A phenylalanine on a helix of leucine-rich repeat-containing protein 57, from Saprolegniaceae, is the landmark of this binding site. Acidic residues and loops lie nearby, and the binder that meets them is a nanobody. Every structure and outcome here comes from computation, and none was measured.

Target sequence: MGQAGSNRAKKDAKAITKKSVQATKIERAKATGILSLHGCKLKRIPDDVFAIEKLNTLDLSNNELVEIPAAIGQLINLKTLKLDSNQLASLPDLSALTKLTNLVLDNNKLASLQALPPALIKLSARNNQLSGLPPSLCSLAHLEVVDVSQNQIASIPSAIASCLSLKELTLDDNRLSQLPTALSQCAKLKALCVRRNRLGPQSIAASILATSAVHIMQLEGNPMTKFDLEAMDGVDAFLLRRKELKDKELHGGLHTDVALCGLD

Starting nanobody: EVQLVESGGGLVQPGGSLTLSCAASGSVSSILAMAWYRQAPGKKRELVAGITRRGIIHYMDSVKGRFTISRDNAKNSVYLQMNSLRAEDTAVYYCAAIVLRGEYEKRYWGQGTLVTVSS

Predicted structure:
Amino acid sequence: MGQAGSNRAKKDAKAITKKSVQATKIERAKATGILSLHGCKLKRIPDDVFAIEKLNTLDLSNNELVEIPAAIGQLINLKTLKLDSNQLASLPDLSALTKLTNLVLDNNKLASLQALPPALIKLSARNNQLSGLPPSLCSLAHLEVVDVSQNQIASIPSAIASCLSLKELTLDDNRLSQLPTALSQCAKLKALCVRRNRLGPQSIAASILATSAVHIMQLEGNPMTKFDLEAMDGVDAFLLRRKELKDKELHGGLHTDVALCGLD
Amino acid sequence: EVQLVESGGGLVQPGGSLTLSCAASGSVSSILAMAWYRQAPGKKRELVAGITRRGIIHYMDSVKGRFTISRDNAKNSVYLQMNSLRAEDTAVYYCAAIVLRGEYEKRYWGQGTLVTVSS
Repeated sequence: MGQAGSNRAKKDAKAITKKSVQATKIERAKATGILSLHGCKLKRIPDDVFAIEKLNTLDLSNNELVEIPAAIGQLINLKTLKLDSNQLASLPDLSALTKLTNLVLDNNKLASLQALPPALIKLSARNNQLSGLPPSLCSLAHLEVVDVSQNQIASIPSAIASCLSLKELTLDDNRLSQLPTALSQCAKLKALCVRRNRLGPQSIAASILATSAVHIMQLEGNPMTKFDLEAMDGVDAFLLRRKELKDKELHGGLHTDVALCGLD
Repeated sequence: EVQLVESGGGLVQPGGSLTLSCAASGSVSSILAMAWYRQAPGKKRELVAGITRRGIIHYMDSVKGRFTISRDNAKNSVYLQMNSLRAEDTAVYYCAAIVLRGEYEKRYWGQGTLVTVSS
């Protein structure tokens, strides 16, 4: 009785303190526009969150969320949404979040991405269950940085050529067997990271070396060698673009990059 | 469309020398690089030495200083001078030609020539 009652009282007091801390954060967020419920073991988003119209930044990372209610679309002033490290298998329609520029979805169970925010600049969806680079990304006119490493992506759609603002694309730890010519049409794409894929000597379109903007390319852990890359028709143009980058980054630091794009 | 004929393999004692030759024929103007690979029993085929159309040369670490790759553009031929041969150099050696077909590379292989380094 006494020990069992004491443990119940401890548990109840801890729960009340937890709710008080969250309520205080929600109340402060009404003024600041910033709410972090990071690591709160949430299985559901508290309804009070959706009433905070001033929210610019919402961090719900490292919780136990299985779904996101459509009510998230009410937060029309959001610029940053962190949903990483949850158990999400799907997303609601996010297209109403017209000011959202940064979306973090790492470490979930997402198999597809649809109805994304139209003003998105940065998307991170590392360690999910994507089987292809989602074509929905190709309609995002302002998209600059994409990280979809540690997925099961086997192909890049030809529509990627429409990603005219794309500057960085990270596809490390996927299942790619080809880098298509469409990537060379991404006029601003400077960095292409494709470590630990299935890219062999015949897998890289020559135009990516010859005529694209790419000057940072990461190929470590693919079934190809430094010689395979050096033998490619466009390699001189690519090396010139790399030289221009290194000249701009010459700032007195020691540079010891002995491998070509991570290849031996 | 590109055919490769190797020659020069054989049996040699440790410390000995051999010269491998590979002649390319067919659509040779599209060749971007030529290379020697080797495959020992039970092992994967590995790049030994290669030379690009621009003259960039590559050697695997274990053969540097012992092997020399060279090319005769007039004969569309590549040579591998192998000196100071060791037992671990025993393998079937394959000539390869790397050719651009459209937007992607294609590799053509010779039939292979056996090199045995044995007392």

Numbering runs sequentially along each chain, not by an antibody scheme; below, positions from 178 upward are the target's and the rest are the binder's. Initially, binder Ala33, Ala35, Leu47, Thr52, His58 and Ile98 surround target Phe227, while Glu103 and Tyr104 of CDR3 lie along target residues 203–207. This design is the first running best.

## Trial 1

What does L100K do in CDR3?

It is predicted to be highly beneficial and is kept. Leu100 rests against target Asp233; lysine preserves that contact and adds a salt bridge, so charge pairing probably explains the gain. Binder Glu103 and Tyr104 also gain hydrogen bonds to the target backbone.

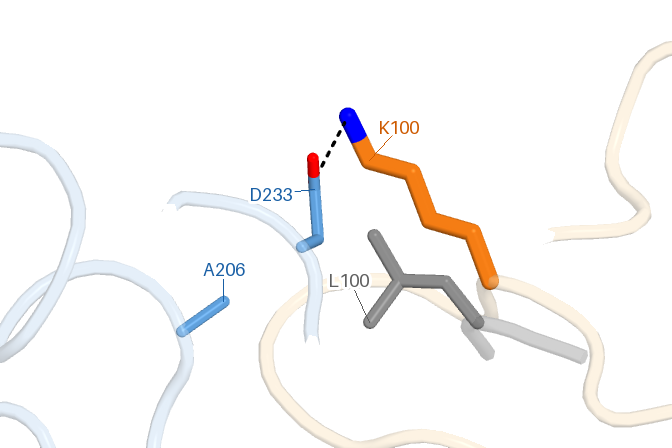
L100K with Ala206 and Asp233, showing the old side chain in gray, the new in orange and target residues in blue. These views use one predicted model apiece and draw its polar contacts as dashes; the text goes by what most predictions agree on, which may be fewer bonds.

## Trial 2

How does M34E+G50L+E103L fare?

The variant is predicted to bind far worse and is dropped. Met34 and Gly50 only graze target Phe227, whereas Glu103 hydrogen-bonds to Ala206 and Ser207. Losing its polar side chain is a plausible cause, but the variant cannot be placed reliably.

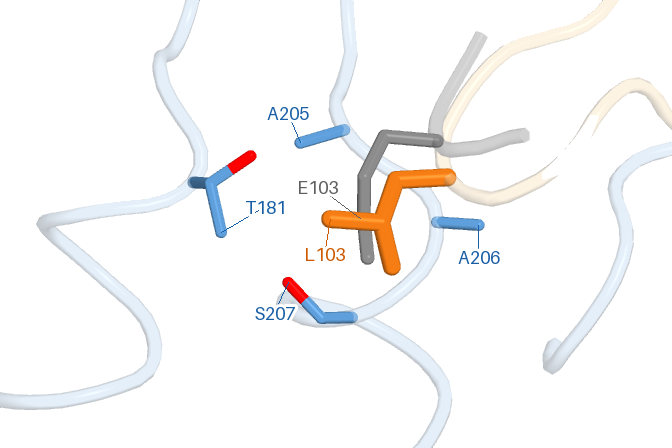
E103L laid onto the earlier pose, near target Ala206 and Ser207.

## Trial 3

What follows from V28T+E105N+R107Q?

The modelled interface improves, and all three changes carry forward. Position 28 makes no lasting contact, Asn105 loosens against target Pro201 and Gln202, and Gln107 keeps Pro201 but loses arginine's salt bridge to Asp228. These contacts do not explain the gain.

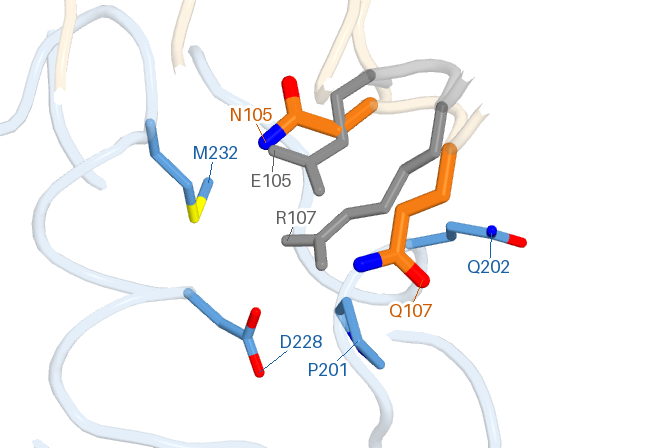
R107Q and E105N with target Pro201, Gln202, Asp228 and Met232.

## Trial 4

Does L32V+G50N+E103Y help or hurt?

It is predicted to be severely damaging and is discarded. No dependable pose emerges. Leu32 and Gly50 are marginal contacts in the running best, so suspicion falls on tyrosine, which may not reproduce glutamate's bonds around target Ser207.

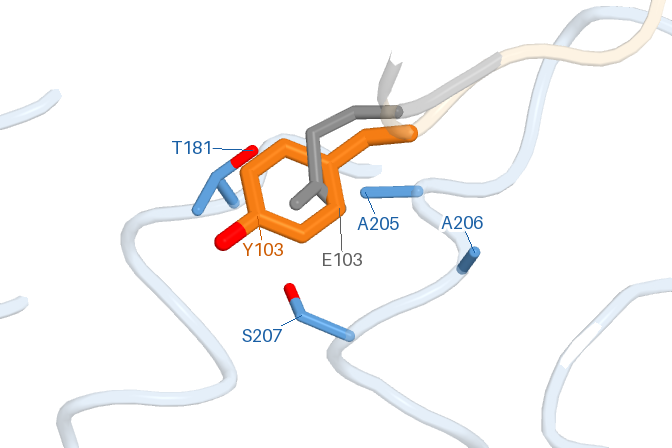
E103Y overlaid on the earlier pose, beside target Thr181, Ala206 and Ser207.

## Trial 5

What happens with I98L+E103L+Y104L?

The modelled interface deteriorates sharply, so the running best stands. Residue 98 shifts from target Phe227 and Ala231 to Pro201, Leu103 loses glutamate's hydrogen bonds, and Leu104 gives up tyrosine's packing along Ser203–Ala205. Any of these could contribute.

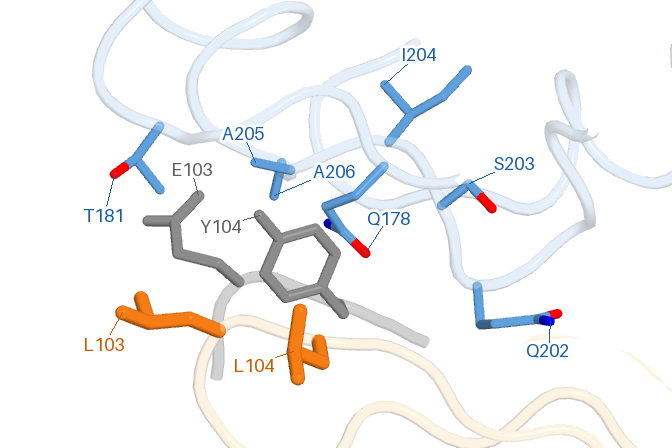
Y104L and E103L with target Gln178, Thr181 and Gln202–Ala206.

## Trial 6

How does the design respond to A35V?

The change is predicted to be strongly deleterious and is rejected. Valine still meets target Phe227, but binder Leu47 and Ile98 lose their packing against it. The branched side chain probably crowds the pocket around the ring.

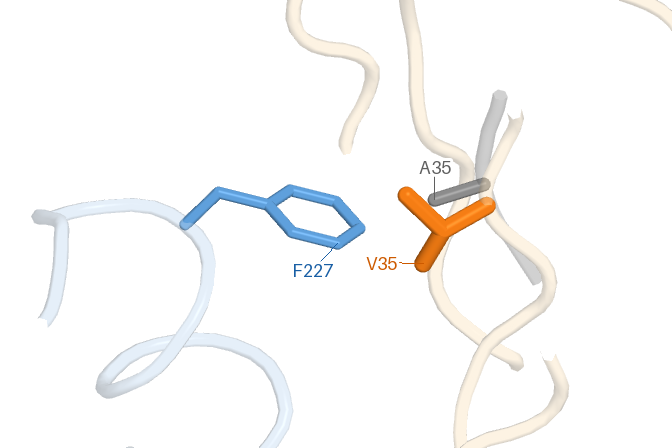
A35V beside target Phe227.

## Trial 7

What is the effect of H58F+E103L?

The pair is predicted to be very damaging and is dropped. It replaces both a histidine lying against target Phe227 and the glutamate bonded to Ser207. With no trustworthy pose, their shares remain unclear.

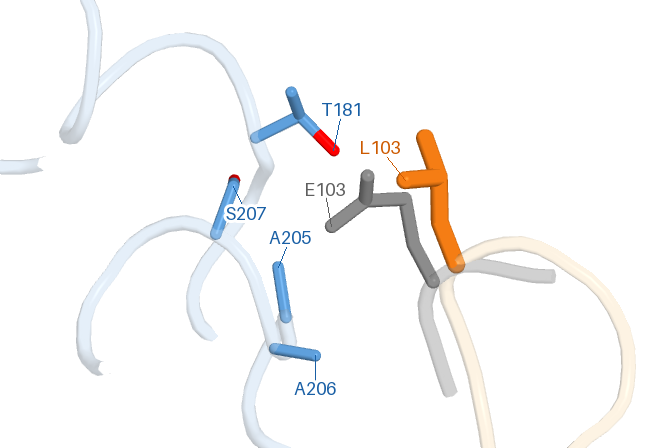
E103L placed on the earlier pose, with target Thr181 and Ala205–Ser207.

## Trial 8

Where does A33G+M34V lead?

This CDR1 variant is predicted to bind better and becomes the running best. Gly33 eases away from target Phe227, which residue 34 only brushes before and after. Binder Leu32 gains contact with Ala231, and Ile98 with Pro201 and Asp228, although Leu47 leaves Phe227. The smaller residues may let the loops resettle, but neither is tested alone.

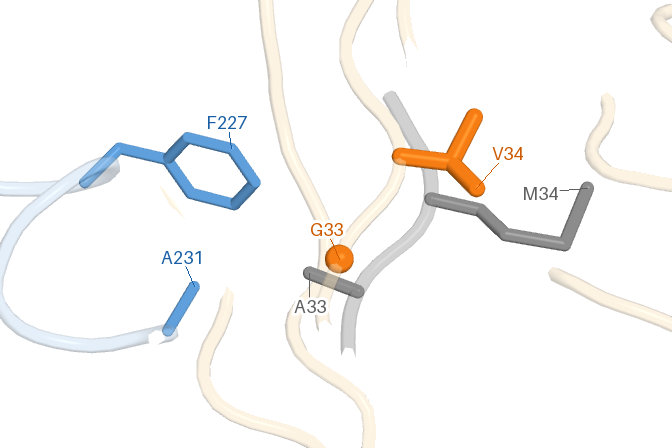
A33G and M34V near target Phe227 and Ala231.

## Trial 9

How does G50F+Q107N compare?

It is predicted to bind worse and is set aside. Phe50 reaches target Lys226, Phe227 and Glu230, and Asn107 hydrogen-bonds to Asp228. However, binder Thr52 and His58 lose Phe227, suggesting that the new ring displaces useful packing.

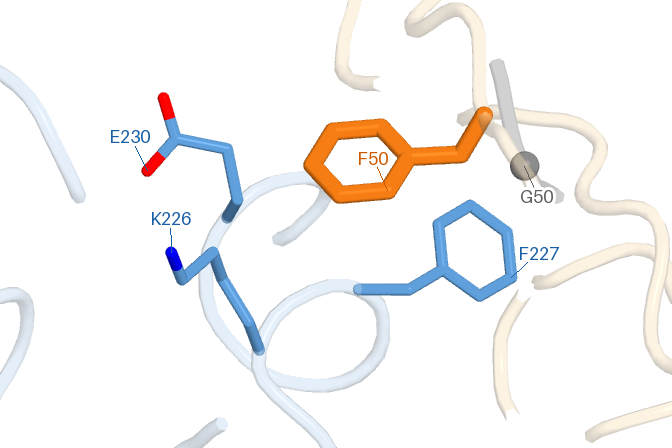
G50F with target Lys226, Phe227 and Glu230.

## Trial 10

What comes of L32M+N105P?

The pair is predicted to be neutral and is not adopted. Residue 32 moves from target Ala231 to Met232 and Asp233, and Pro105 sits closer to Gln202 and Met232, while Ile98 loses Pro201. Gains and losses may cancel.

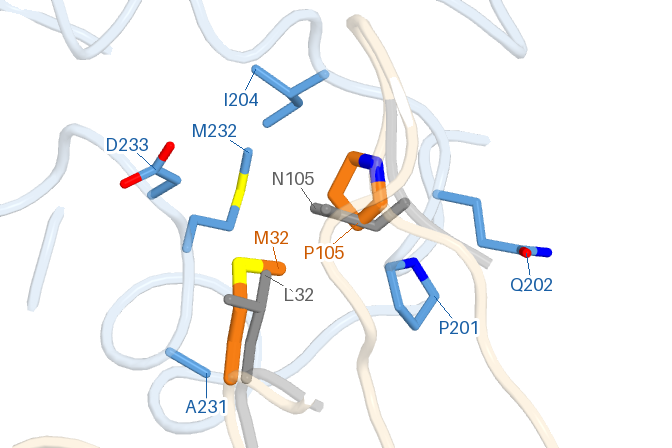
N105P and L32M near target Gln202 and Ala231–Asp233.

## Trial 11

What does I98T do?

The modelled interface deteriorates, so isoleucine stays. Ile98 touches target Pro201, Phe227 and Asp228, whereas threonine holds none consistently. It is probably too short and polar to fill this space.

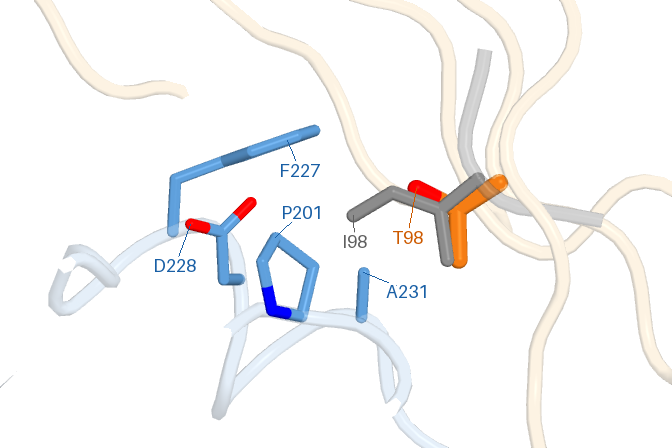
I98T with target Pro201, Phe227 and Asp228.

## Trial 12

How does L32K+E103F+Y104L turn out?

It is predicted to bind far worse and is discarded. The original residues contact target Ala231 and the Ser203–Ser207 stretch. Disrupting the hold on that stretch is a likely cause, though the variant's position is too uncertain to tell.

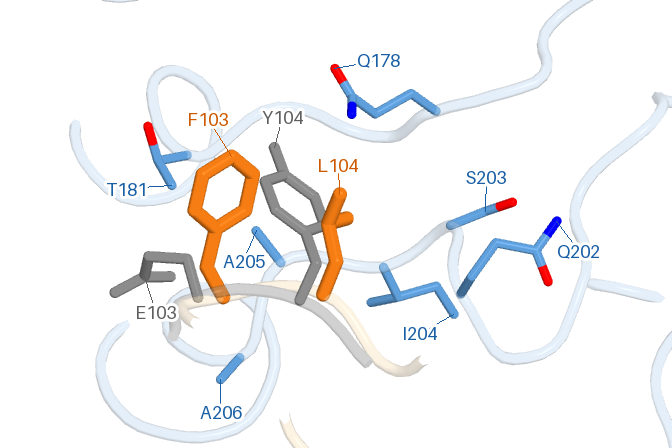
Y104L and E103F superimposed on the earlier pose, along target Gln202–Ala206.

## Trial 13

What about L32M+E103W+Y104Q?

The set is predicted to be strongly deleterious and is rejected. Met32 shifts to target Asp233. Trp103 keeps the backbone bond to Ala206 and reaches Ala210 and Thr211, but loses the Ser207 hydrogen bonds, while Gln104 loses tyrosine's packing. Added bulk apparently cannot compensate.

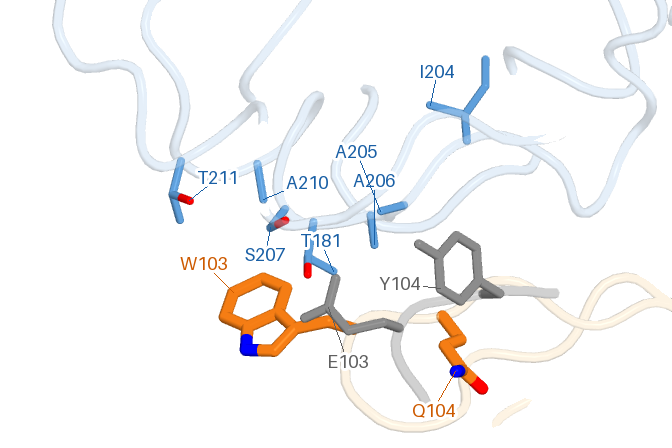
E103W and Y104Q with target Ile204–Ser207, Ala210 and Thr211.

## Trial 14

Which way does L32H go?

It is predicted to be damaging, and leucine remains. Histidine trades target Ala231 for Asp233, whose salt bridge with binder Arg53 disappears. The ring may intrude on that charge pair.

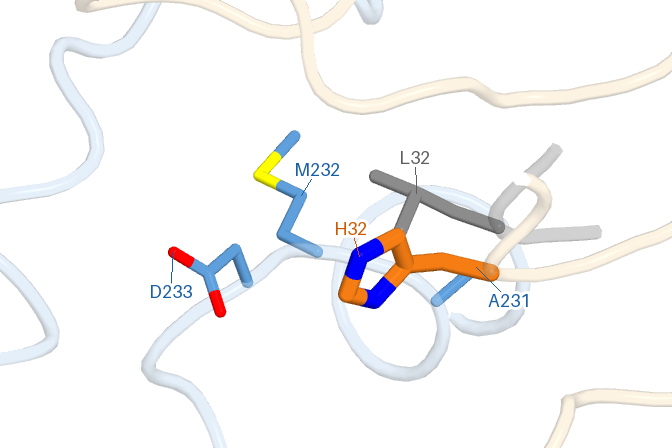
L32H beside target Ala231, Met232 and Asp233.

## Trial 15

What results from I98V+Y104W?

The modelled interface deteriorates greatly, and neither change is kept. Trp104 meets the same target residues as tyrosine, while Val98 loses Pro201 and Phe227. The shorter residue 98 may be responsible, but a poor tryptophan fit cannot be excluded.

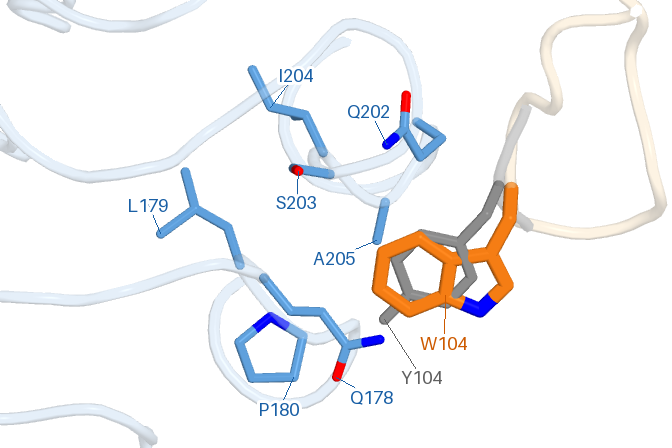
Y104W with target Gln178–Pro180 and Gln202–Ala205.

## Trial 16

How does R54M affect the design?

This CDR2 change is predicted to be deleterious and is dropped. Arg54 forms a salt bridge with target Asp236 and hydrogen-bonds to the Glu230 backbone. Methionine's uncharged side chain offers neither and finds no stable contact, which likely explains the decline.

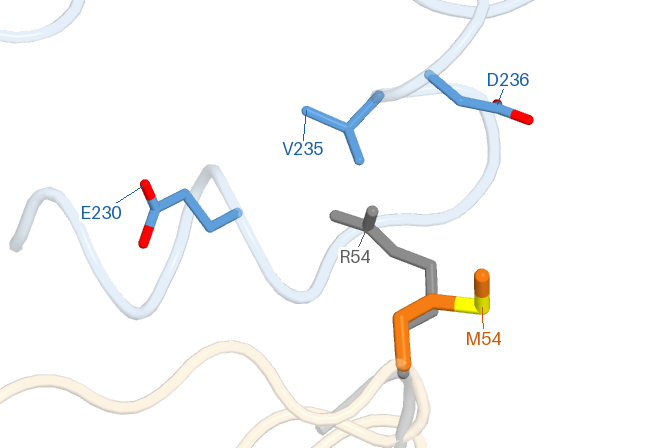
R54M near target Glu230, Val235 and Asp236.

## Trial 17

What is expected of A35Y+H58G+Y104I?

The variant is predicted to bind far worse, leaving the running best unchanged. Tyr35 may crowd target Phe227, Gly58 removes a side chain touching it, and Ile104 lacks the ring that lies along Ser203–Ala205. Without a credible pose, the cause stays uncertain.

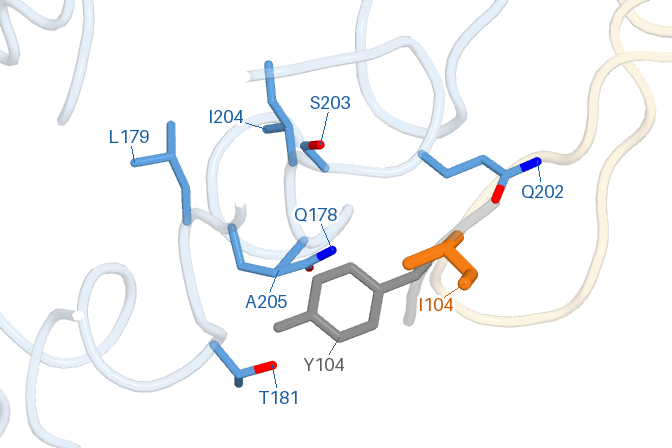
Y104I mapped onto the earlier pose, with target Gln178 and Ser203–Ala205.

## The overall best

The design from trial 8, carrying V28T+A33G+M34V+L100K+E105N+R107Q, is predicted to bind far better than the start, with a confidently modelled interface.

Final nanobody: EVQLVESGGGLVQPGGSLTLSCAASGSTSSILGVAWYRQAPGKKRELVAGITRRGIIHYMDSVKGRFTISRDNAKNSVYLQMNSLRAEDTAVYYCAAIVKRGEYNKQYWGQGTLVTVSS

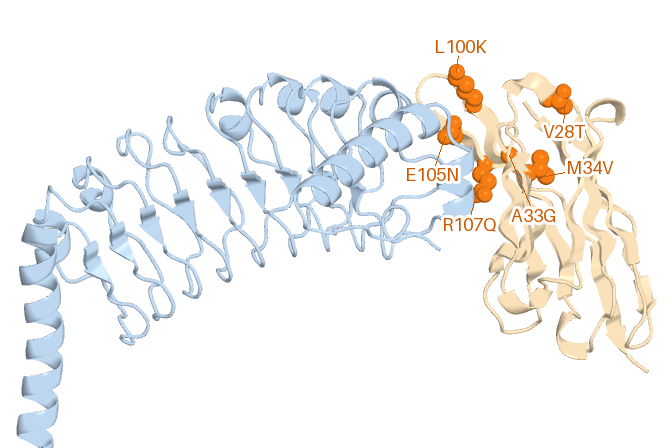
The final complex, with the target pale blue, the binder pale orange and side chains differing from the start as orange spheres.

## What this target wants

The predictions favor positive charge facing the target's acidic patch: binder Lys100 and Arg53 at Asp233, and Arg54 at Asp236. Of the retained changes, only L100K is tested alone.

Around target Phe227, they favor a snug pocket of small Ala35, hydrophobic Ile98, Thr52 and His58, with nonpolar Leu32 beside Ala231. Along target Ser203–Ser207, they favor hydrogen-bonding Glu103 and aromatic Tyr104. Every variant replacing either is predicted to bind far worse, though always alongside other changes.

The predictions argue against extra bulk at binder position 35 and probably 50, a shorter side chain at 98, histidine at 32, and removing the charge at 54.